The target was the tyrosine recombinase XerC from Candidatus Accumulibacter, possibly a single domain of it, and the binder was a 120-residue nanobody. All structures were computed, and the effect of each change was inferred from the predicted interface rather than measured.

Target sequence: MKKCALLAGVRTPHNRAYLSTVHACGLRLQEALYLEVSDIDSDRMMIHVHRGKGAKDRFVPLPRATLETLRQHWRSHRHPQRLFPAYGRDSRSAASATTPMAISRVQGALRSAKSPAGIPKRAVSVHTLRHSYATPLLEAGVNLRVIQQNLGHTRLETTLVYTVCGND

Starting design: EVQLVESGGGLVQAGGSLRLSCAASGFTFKYVVMYWYRQAPGKEREWVAAILNTIFIDYADSVKGRFTISRDNSKNTVYLQMNSLKPEDTAVYYCNVLRALPGGPLARYWGQGTQVTVSS

Computed backbone of the complex, before any changes:
């Protein structure tokens, strides 16, 4: 599996959809949690990432596979605004949620996923996963500055890039 | 003021078709998910379909393949094309929108509904 074997180990579909989006688009934890359906521009194949504390708005490329993941995920809840609403006992609860999915739950889902051998549990986090966004782009020769712009001008922590998703 | 007005209901024989319309006003229509629900006599209101755009569309299992939701943003109107109608589709059909109120809670706004009756 060249993609991210850690993501395949995430058991719940809504957590897997969230974490897959973080990985594929290089989003910060909070940026992805608060994504809205209107932030997805399928005509331009871009995600509008709204300004967080200390950062400006940016647009990041949206892979086609990620668009399909988001489409199927939205069908599980049909929330009018949030892509990642808090999940209650059923999809009807998610459709009317006033909050996104909980940070502790997405972090916990990632830590509970079965990991490939050689990945220490302490390295398994949403932050580390976000930096693994850079792995395929670096291998394709994409300019480092472009990668950092898409990450929101975050200094790339190269020691994290190959830690959780880059090995079979 | 949110207003939703359904039209296009009526009496039709089984196997027939109808097209419902919902004219919306009082909010910015383009970026809002629109929903169709229905309520048969003596039953709870049930979800039928939802649409934001060509990417975010979904249907209840009971109507997939027979009903098509669409919208025209220039007319602030959402449609429900109902084909291959069955007597069990007999219900009052409502469009609705779910919007955030000041302070954050969500509120549903309903139209008056339009009656669909499918005779065998």
């Amino acid at each position: 599996m060249k993609k991210c074997a850690l993501l395949a180990g995430v058991r719940t579909p809504h957590n897997r959809a969230y974490l897959s989006t973080v990985h594929a688009c290089g989003l910060r934890l909070q940026e992805a949690l608060y994504l809205e359906v209107s932030d997805i521009d399928s005509d331009r194949m871009m995600i509008h990432v709204h300004r967080g504390k200390g950062a400006k708005d940016r647009f990041v490329p949206l892979p086609r596979a990620t668009l399909e993941t988001l489409r199927q995920h939205w069908r599980s809840h049909r929330h009018p605004q949030r892509l990642f609403p808090a999940y209650g006992r059923d999809s009807r609860s998610a459709a009317s949620a006033t909050t996104p999915m909980a940070i502790s739950r997405v972090q916990g889902a990632l830590r509970s996923a079965k990991s490939p051998a050689g990945i220490p549990k302490r390295a398994v986090s949403v932050h580390t996963l976000r930096h693994s966004y850079a792995t395929p782009l670096l291998e394709a020769g994409v300019n480092l500055r472009v990668i950092q712009q898409n990450l929101g001008h975050t200094r790339l922590e190269t020691t994290l890039v190959y830690t959780v998703c880059g090995n079979d | 003021e949110v207003q939703l007005v359904e039209s296009g209901g009526g009496l039709v024989q089984a196997g027939g078709s109808l097209r419902l319309s919902c004219a919306a006003s009082g909010f910015t229509f383009k970026y809002v998910v629109m929903y169709w629900y229905r309520q048969a006599p003596g039953k709870e209101r049930e979800w039928v379909a939802a649409i934001l755009n060509t990417i975010f569309i979904d249907y209840a299992d009971s109507v997939k393949g027979r009903f098509t939701i669409s919208r025209d943003n220039s007319k602030n109107t959402v449609y429900l094309q109902m084909n291959s109608l069955k007597p069990e589709d007999t219900a009052v059909y409502y469009c609705n929108v779910l919007r955030a109120l000041p302070g954050g809670p969500l509120a549903r706004y309903w139209g008056q509904g339009t009656q669909v009756t499918v005779s065998s």

Residues are numbered sequentially along each chain, without an antibody numbering scheme. In the starting model, the binder's CDR2 lay against the target's helices and neighboring loops. Leu52 met target Val37, Ile55 met Ser42, Leu67 and Arg71, and Phe56 sat among Val37, Ile40, Arg71, Trp74 and Leu83. Binder Asp58 lay against target Arg75 and formed a salt bridge with Arg78.

The target loop holding Arg78 and Pro80 drew in other parts of the binder. Framework Trp47 rested on Arg78, whose backbone was hydrogen-bonded to Tyr35 of CDR1, while Val33 touched target Trp74 and Pro80. From CDR3, Leu98 reached Pro80 and Leu106 reached Ser96. Each trial was compared with the best design so far, called the reference.

## Trial 1: Y35W

Y35W sent predicted affinity sharply down. Binder Tyr35 had hydrogen-bonded to the backbone of target Arg78, and with tryptophan the complex could not be modelled with confidence. The larger ring may have been hard to fit against this loop.

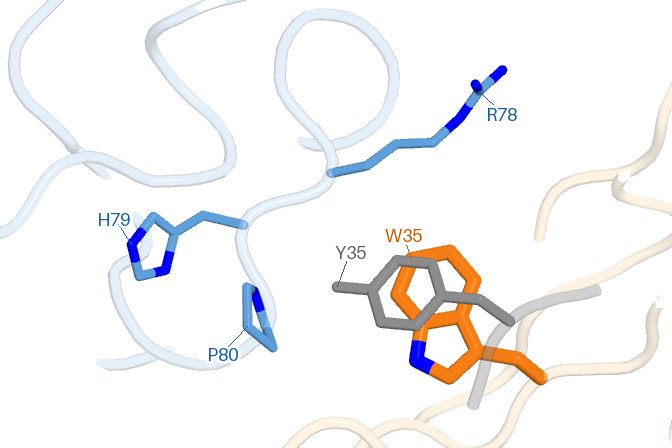
Y35W is shown near target Arg78, His79 and Pro80, with the old side chain gray, the new one orange and the target's residues blue. Throughout, dashed lines are the polar contacts of just the one model drawn; the description keeps to bonds found in a majority of the models.

## Trial 2: L52A

L52A appeared beneficial to predicted binding and became the reference. Alanine kept the contact that this CDR2 leucine had made with target Val37. Binder Tyr31 gained target Ser38 and Phe56 gained Leu70, while Val33 lost Trp74. Trimming the side chain perhaps let CDR2 settle more closely against the helices.

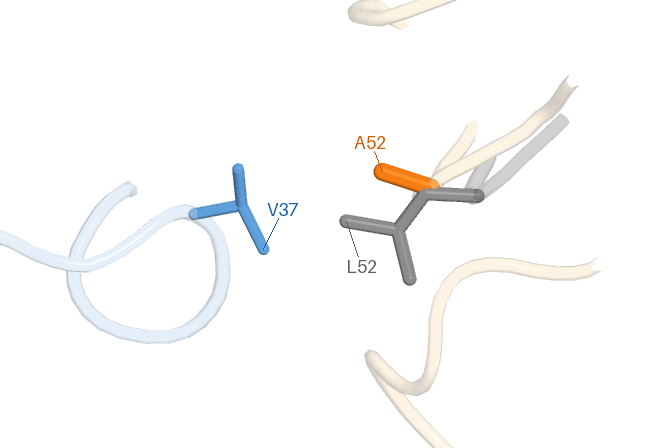
L52A is shown beside target Val37.

## Trial 3: L106F

L106F, in CDR3, was predicted to favor binding and joined L52A in the reference. Leucine had reached only target Ser96, whereas phenylalanine also lay against His79 and Pro80. A broad, flat side chain suits the rings of histidine and proline, and the added packing plausibly explained the gain.

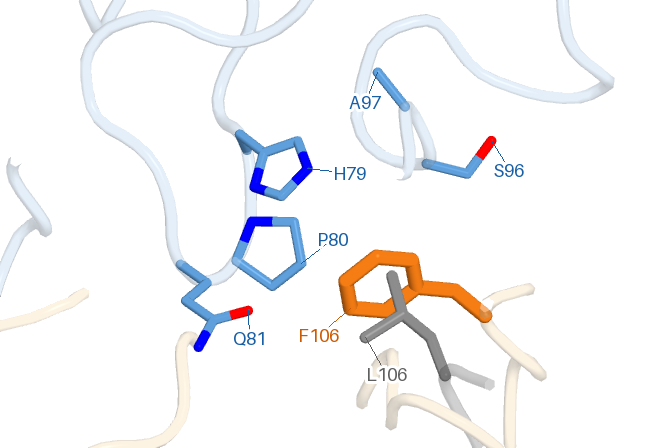
L106F is shown with target His79, Pro80, Gln81, Ser96 and Ala97.

## Trial 4: V33N

With V33N, expected affinity fell steeply. Valine in CDR1 had rested on target Pro80, and the asparagine variant found no reliable placement. A proline ring offers an amide no hydrogen-bonding partner, so burying a polar group there was probably costly.

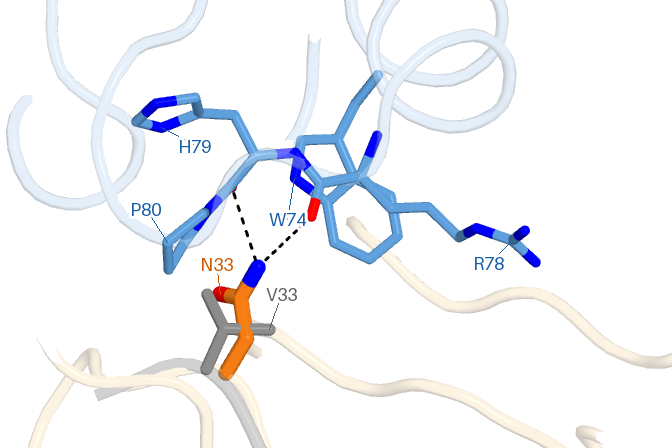
V33N is shown with target Trp74, Arg78, His79 and Pro80.

## Trial 5: F56V

F56V appeared highly detrimental to modelled binding. Binder Phe56 had filled a largely hydrophobic pocket lined by target Val37, Ile40, Leu70, Arg71, Trp74 and Leu83. No trustworthy complex emerged with valine, which was probably too short to span that pocket.

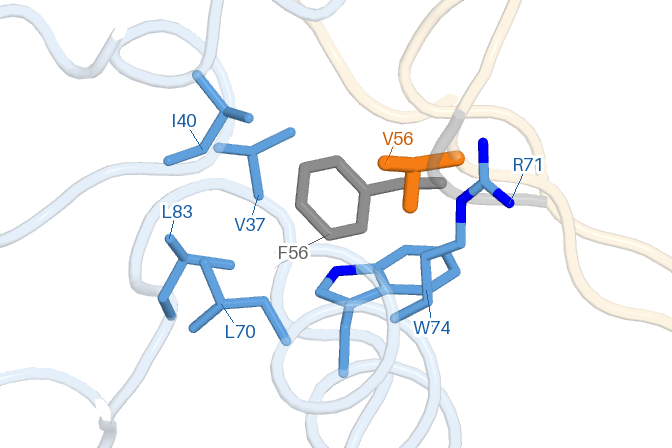
F56V, laid onto the earlier design's pose, is shown among target Val37, Ile40, Leu70, Arg71, Trp74 and Leu83.

## Trial 6: A50V

A50V, in CDR2, was predicted to disfavor binding strongly. Alanine had only grazed target Trp74 and Arg78, yet valine left the binder without a dependable pose. Light contact need not mean spare room, and the branched side chain may have crowded those residues or the binder's own.

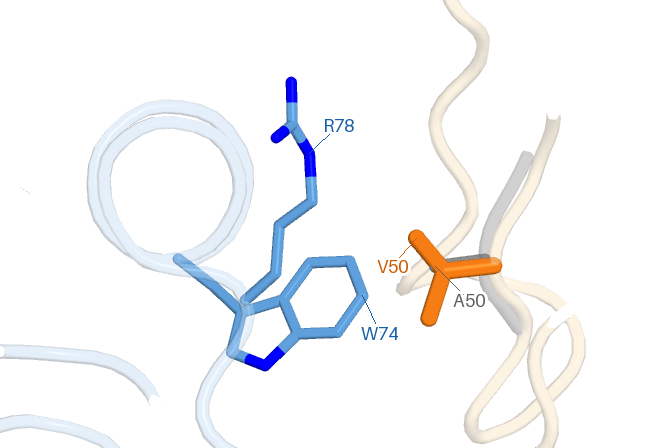
A50V is shown near target Trp74 and Arg78.

## Trial 7: I55V

I55V left predicted affinity about level and was not kept. In the reference, binder Ile55 touched target Ile40 and Ser42 and made a backbone hydrogen bond to Arg71. Valine instead lay against Leu67 and Arg71, apparently an even exchange.

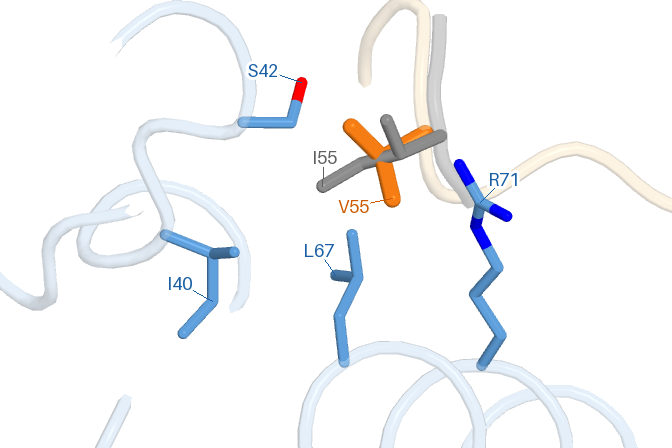
I55V is shown with target Ile40, Ser42, Leu67 and Arg71.

## Trial 8: Y35L

Y35L appeared inconsequential for predicted binding, so tyrosine stayed. Leucine gave up the hydrogen bond to target Arg78 and made no persistent contact of its own. Binder Ala52 also lost Val37, and Asp58 lost its packing on Arg78 and a salt bridge it had by then formed with Arg75.

Meanwhile, binder Tyr31 gained a hydrogen bond to target Glu36 and packing against Glu36 and Gln81, which may have offset the losses. The Tyr35 hydrogen bond was therefore not indispensable in the model.

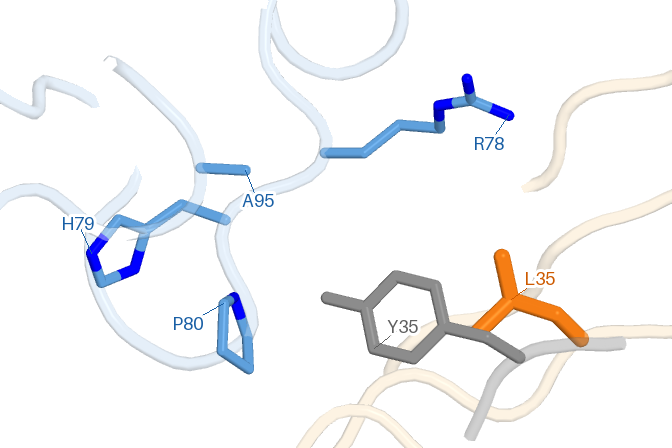
Y35L is shown with target Arg78, His79, Pro80 and Ala95.

## Trial 9: F106M

F106M, in CDR3, had a roughly neutral influence on computed binding and was not adopted. Methionine kept target Pro80 and Ser96 but lost His79, and binder Ile55 shifted from Ile40 to Leu67. This suggested that reaching Pro80, which leucine had not done, mattered more than having an aromatic ring.

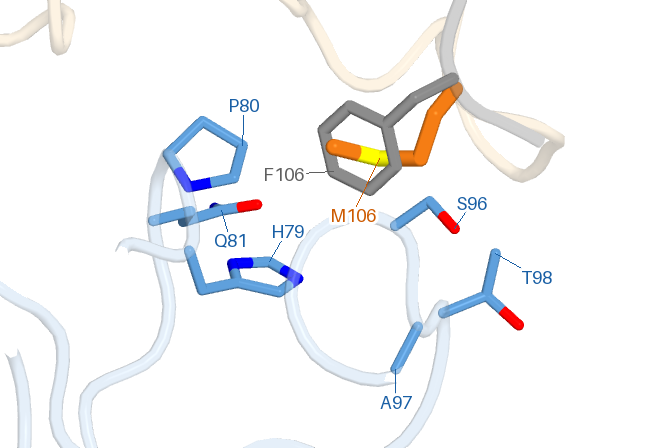
F106M is shown with target His79, Pro80, Gln81, Ser96, Ala97 and Thr98.

## Trial 10: F56Y

Predicted affinity dropped heavily with F56Y. Phenylalanine had fitted the target pocket around Val37, Leu70 and Trp74, but adding a hydroxyl left no credible complex. That group may have been too bulky or too polar for the enclosed space. Together with F56V, this pointed to tight demands on both size and chemistry.

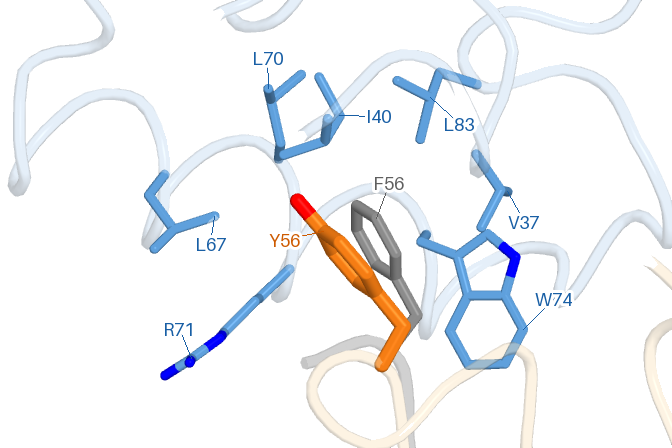
F56Y, laid onto the earlier design's pose, is shown among target Val37, Ile40, Leu67, Leu70, Arg71, Trp74 and Leu83.

## Trial 11: T54Y

T54Y appeared to matter little for predicted binding, and the reference stood. This CDR2 threonine had only brushed target Ser42, and tyrosine formed no lasting contact, presumably facing solvent. At target Arg75, a backbone hydrogen bond from binder Ile57 replaced the salt bridge from Asp58.

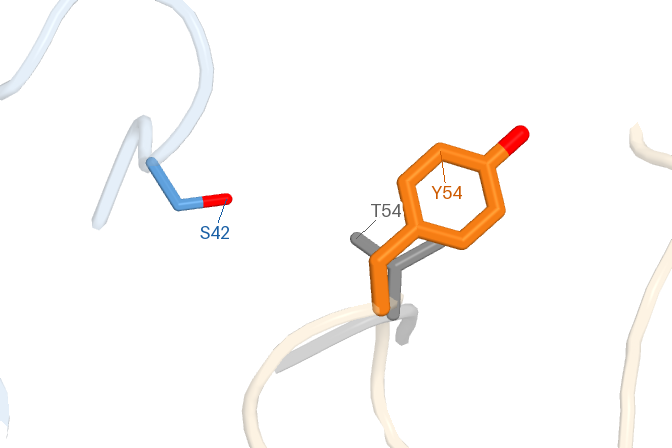
T54Y is shown near target Ser42.

## Trial 12: L98F

L98F, in CDR3, was predicted neither to favor nor to disfavor binding appreciably, and was set aside. Both side chains rested on target Pro80, so the ring found no new partner, while binder Phe106 lost Ser96. Leucine seemed to supply enough nonpolar surface already.

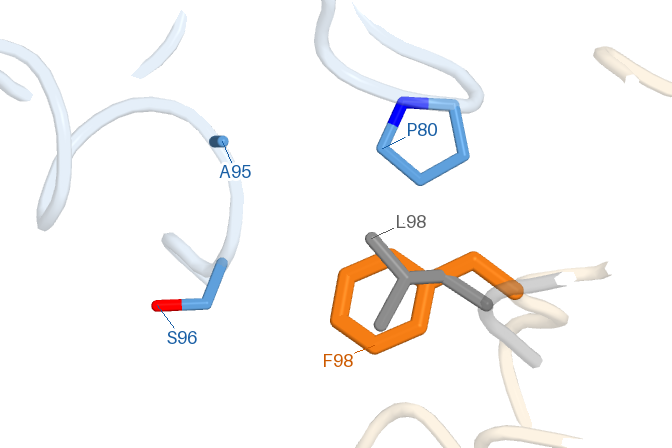
L98F is shown with target Pro80, Ala95 and Ser96.

## Trial 13: Y35P

Y35P lowered expected affinity by a wide margin. Where binder Tyr35 had bonded to the backbone of target Arg78, proline gave no well-defined complex. Since leucine had been tolerated without that bond, a likelier cause was proline distorting the binder's strand.

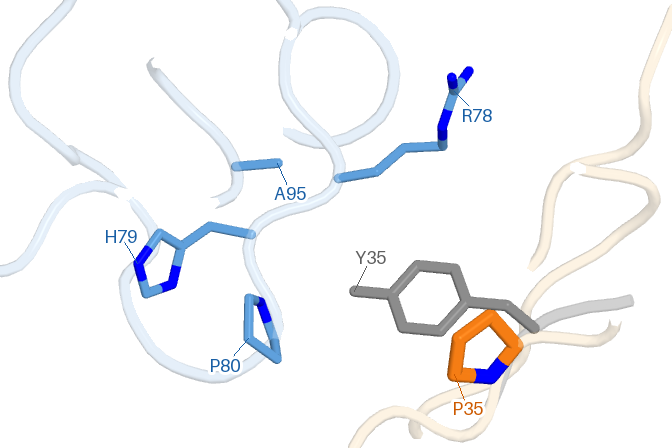
Y35P is shown with target Arg78, His79, Pro80 and Ala95.

## Trial 14: I55L

I55L appeared to make little difference to modelled binding and was not retained. Leucine kept target Ser42 and the backbone hydrogen bond to Arg71, and exchanged Ile40 for Leu67. Target Arg75 again traded its salt bridge with binder Asp58 for a backbone hydrogen bond with Ile57. As with valine, this site seemed to accept different aliphatic shapes.

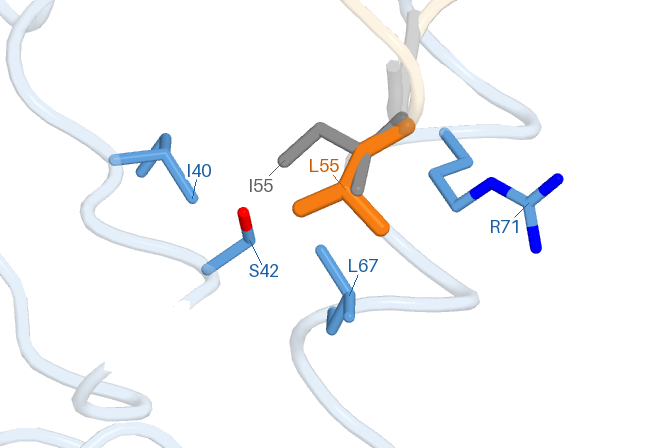
I55L is shown with target Ile40, Ser42, Leu67 and Arg71.

## Trial 15: Y35F

Y35F, in CDR1, was predicted to disfavor binding severely. It removed the hydroxyl available for bonding to the backbone of target Arg78, and no convincing pose remained. The lost bond alone could not explain this, given Y35L. Perhaps a rigid ring fitted here only with that polar anchor, whereas the smaller leucine let the interface adjust.

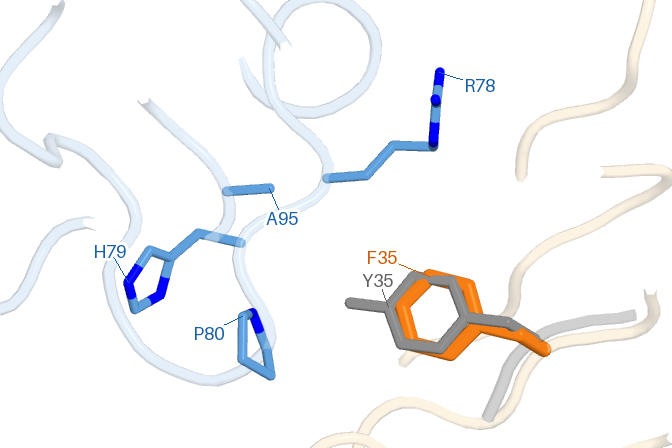
Y35F is shown with target Arg78, His79, Pro80 and Ala95.

## Trial 16: N53M

N53M raised predicted affinity and became the reference. This CDR2 asparagine had hardly reached target Val37, whereas methionine lay against both Val37 and Ser38. A longer, nonpolar side chain probably covered this helical surface better.

Elsewhere, binder Ala52 gained target Trp74, Phe106 exchanged Ser96 for Gln81, and Ile55 lost Ile40. Target Arg75 switched from binder Asp58 to Ile57, a swap also seen in neutral trials and so unlikely to explain the gain.

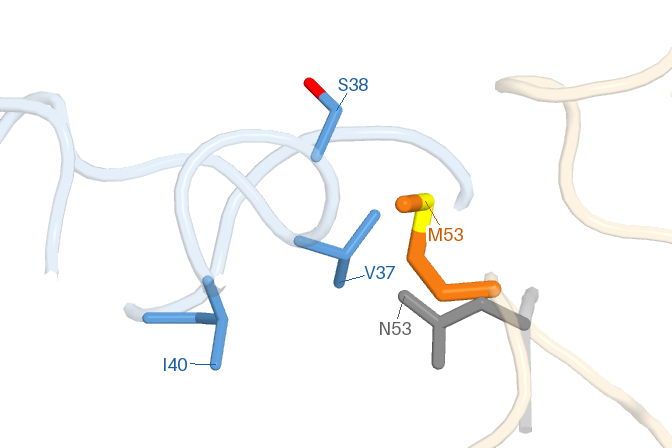
N53M is shown with target Val37, Ser38 and Ile40.

## The final design

The best design carried L52A, N53M and L106F. Its interface was modelled with confidence, and its predicted binding was far better than that of the start.

Final design: EVQLVESGGGLVQAGGSLRLSCAASGFTFKYVVMYWYRQAPGKEREWVAAIAMTIFIDYADSVKGRFTISRDNSKNTVYLQMNSLKPEDTAVYYCNVLRALPGGPFARYWGQGTQVTVSS

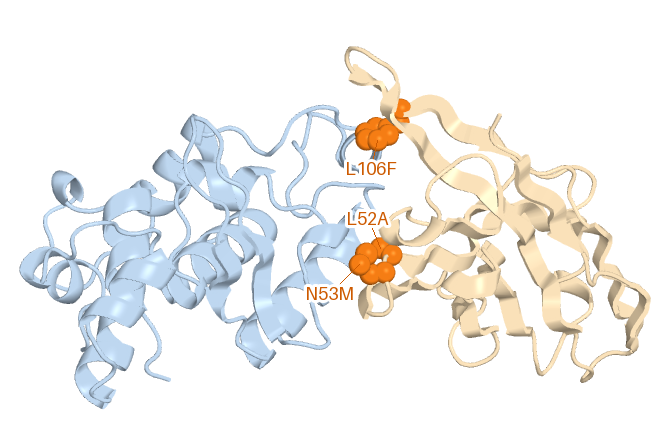
The whole final complex is shown with the target pale blue, the binder pale orange and the side chains that differ from the start as orange spheres.

## What the target wants

The predictions favored an interface built on two neighboring patches. At the first, binder Phe56 filled the pocket around target Val37, Leu70 and Trp74, where neither valine nor tyrosine could replace it. Nearby, they favored small residues at binder positions 50 and 52 and methionine at 53, covering target Val37 and Ser38. Position 55 accepted isoleucine, valine or leucine, and extra bulk at 54 added nothing.

At the second patch, the loop from target Arg78 to Gln81, the predictions favored nonpolar side chains around Pro80: valine at binder position 33, leucine or phenylalanine at 98, and phenylalanine or methionine at 106. Target Arg78 was held by binder Tyr35, Trp47 and Asp58, though the last two were never varied and leucine was tolerated at 35. The changes to avoid, by these predictions, were a polar amide at 33, tryptophan, phenylalanine or proline at 35, added bulk at 50, and shrinking or hydroxylating Phe56.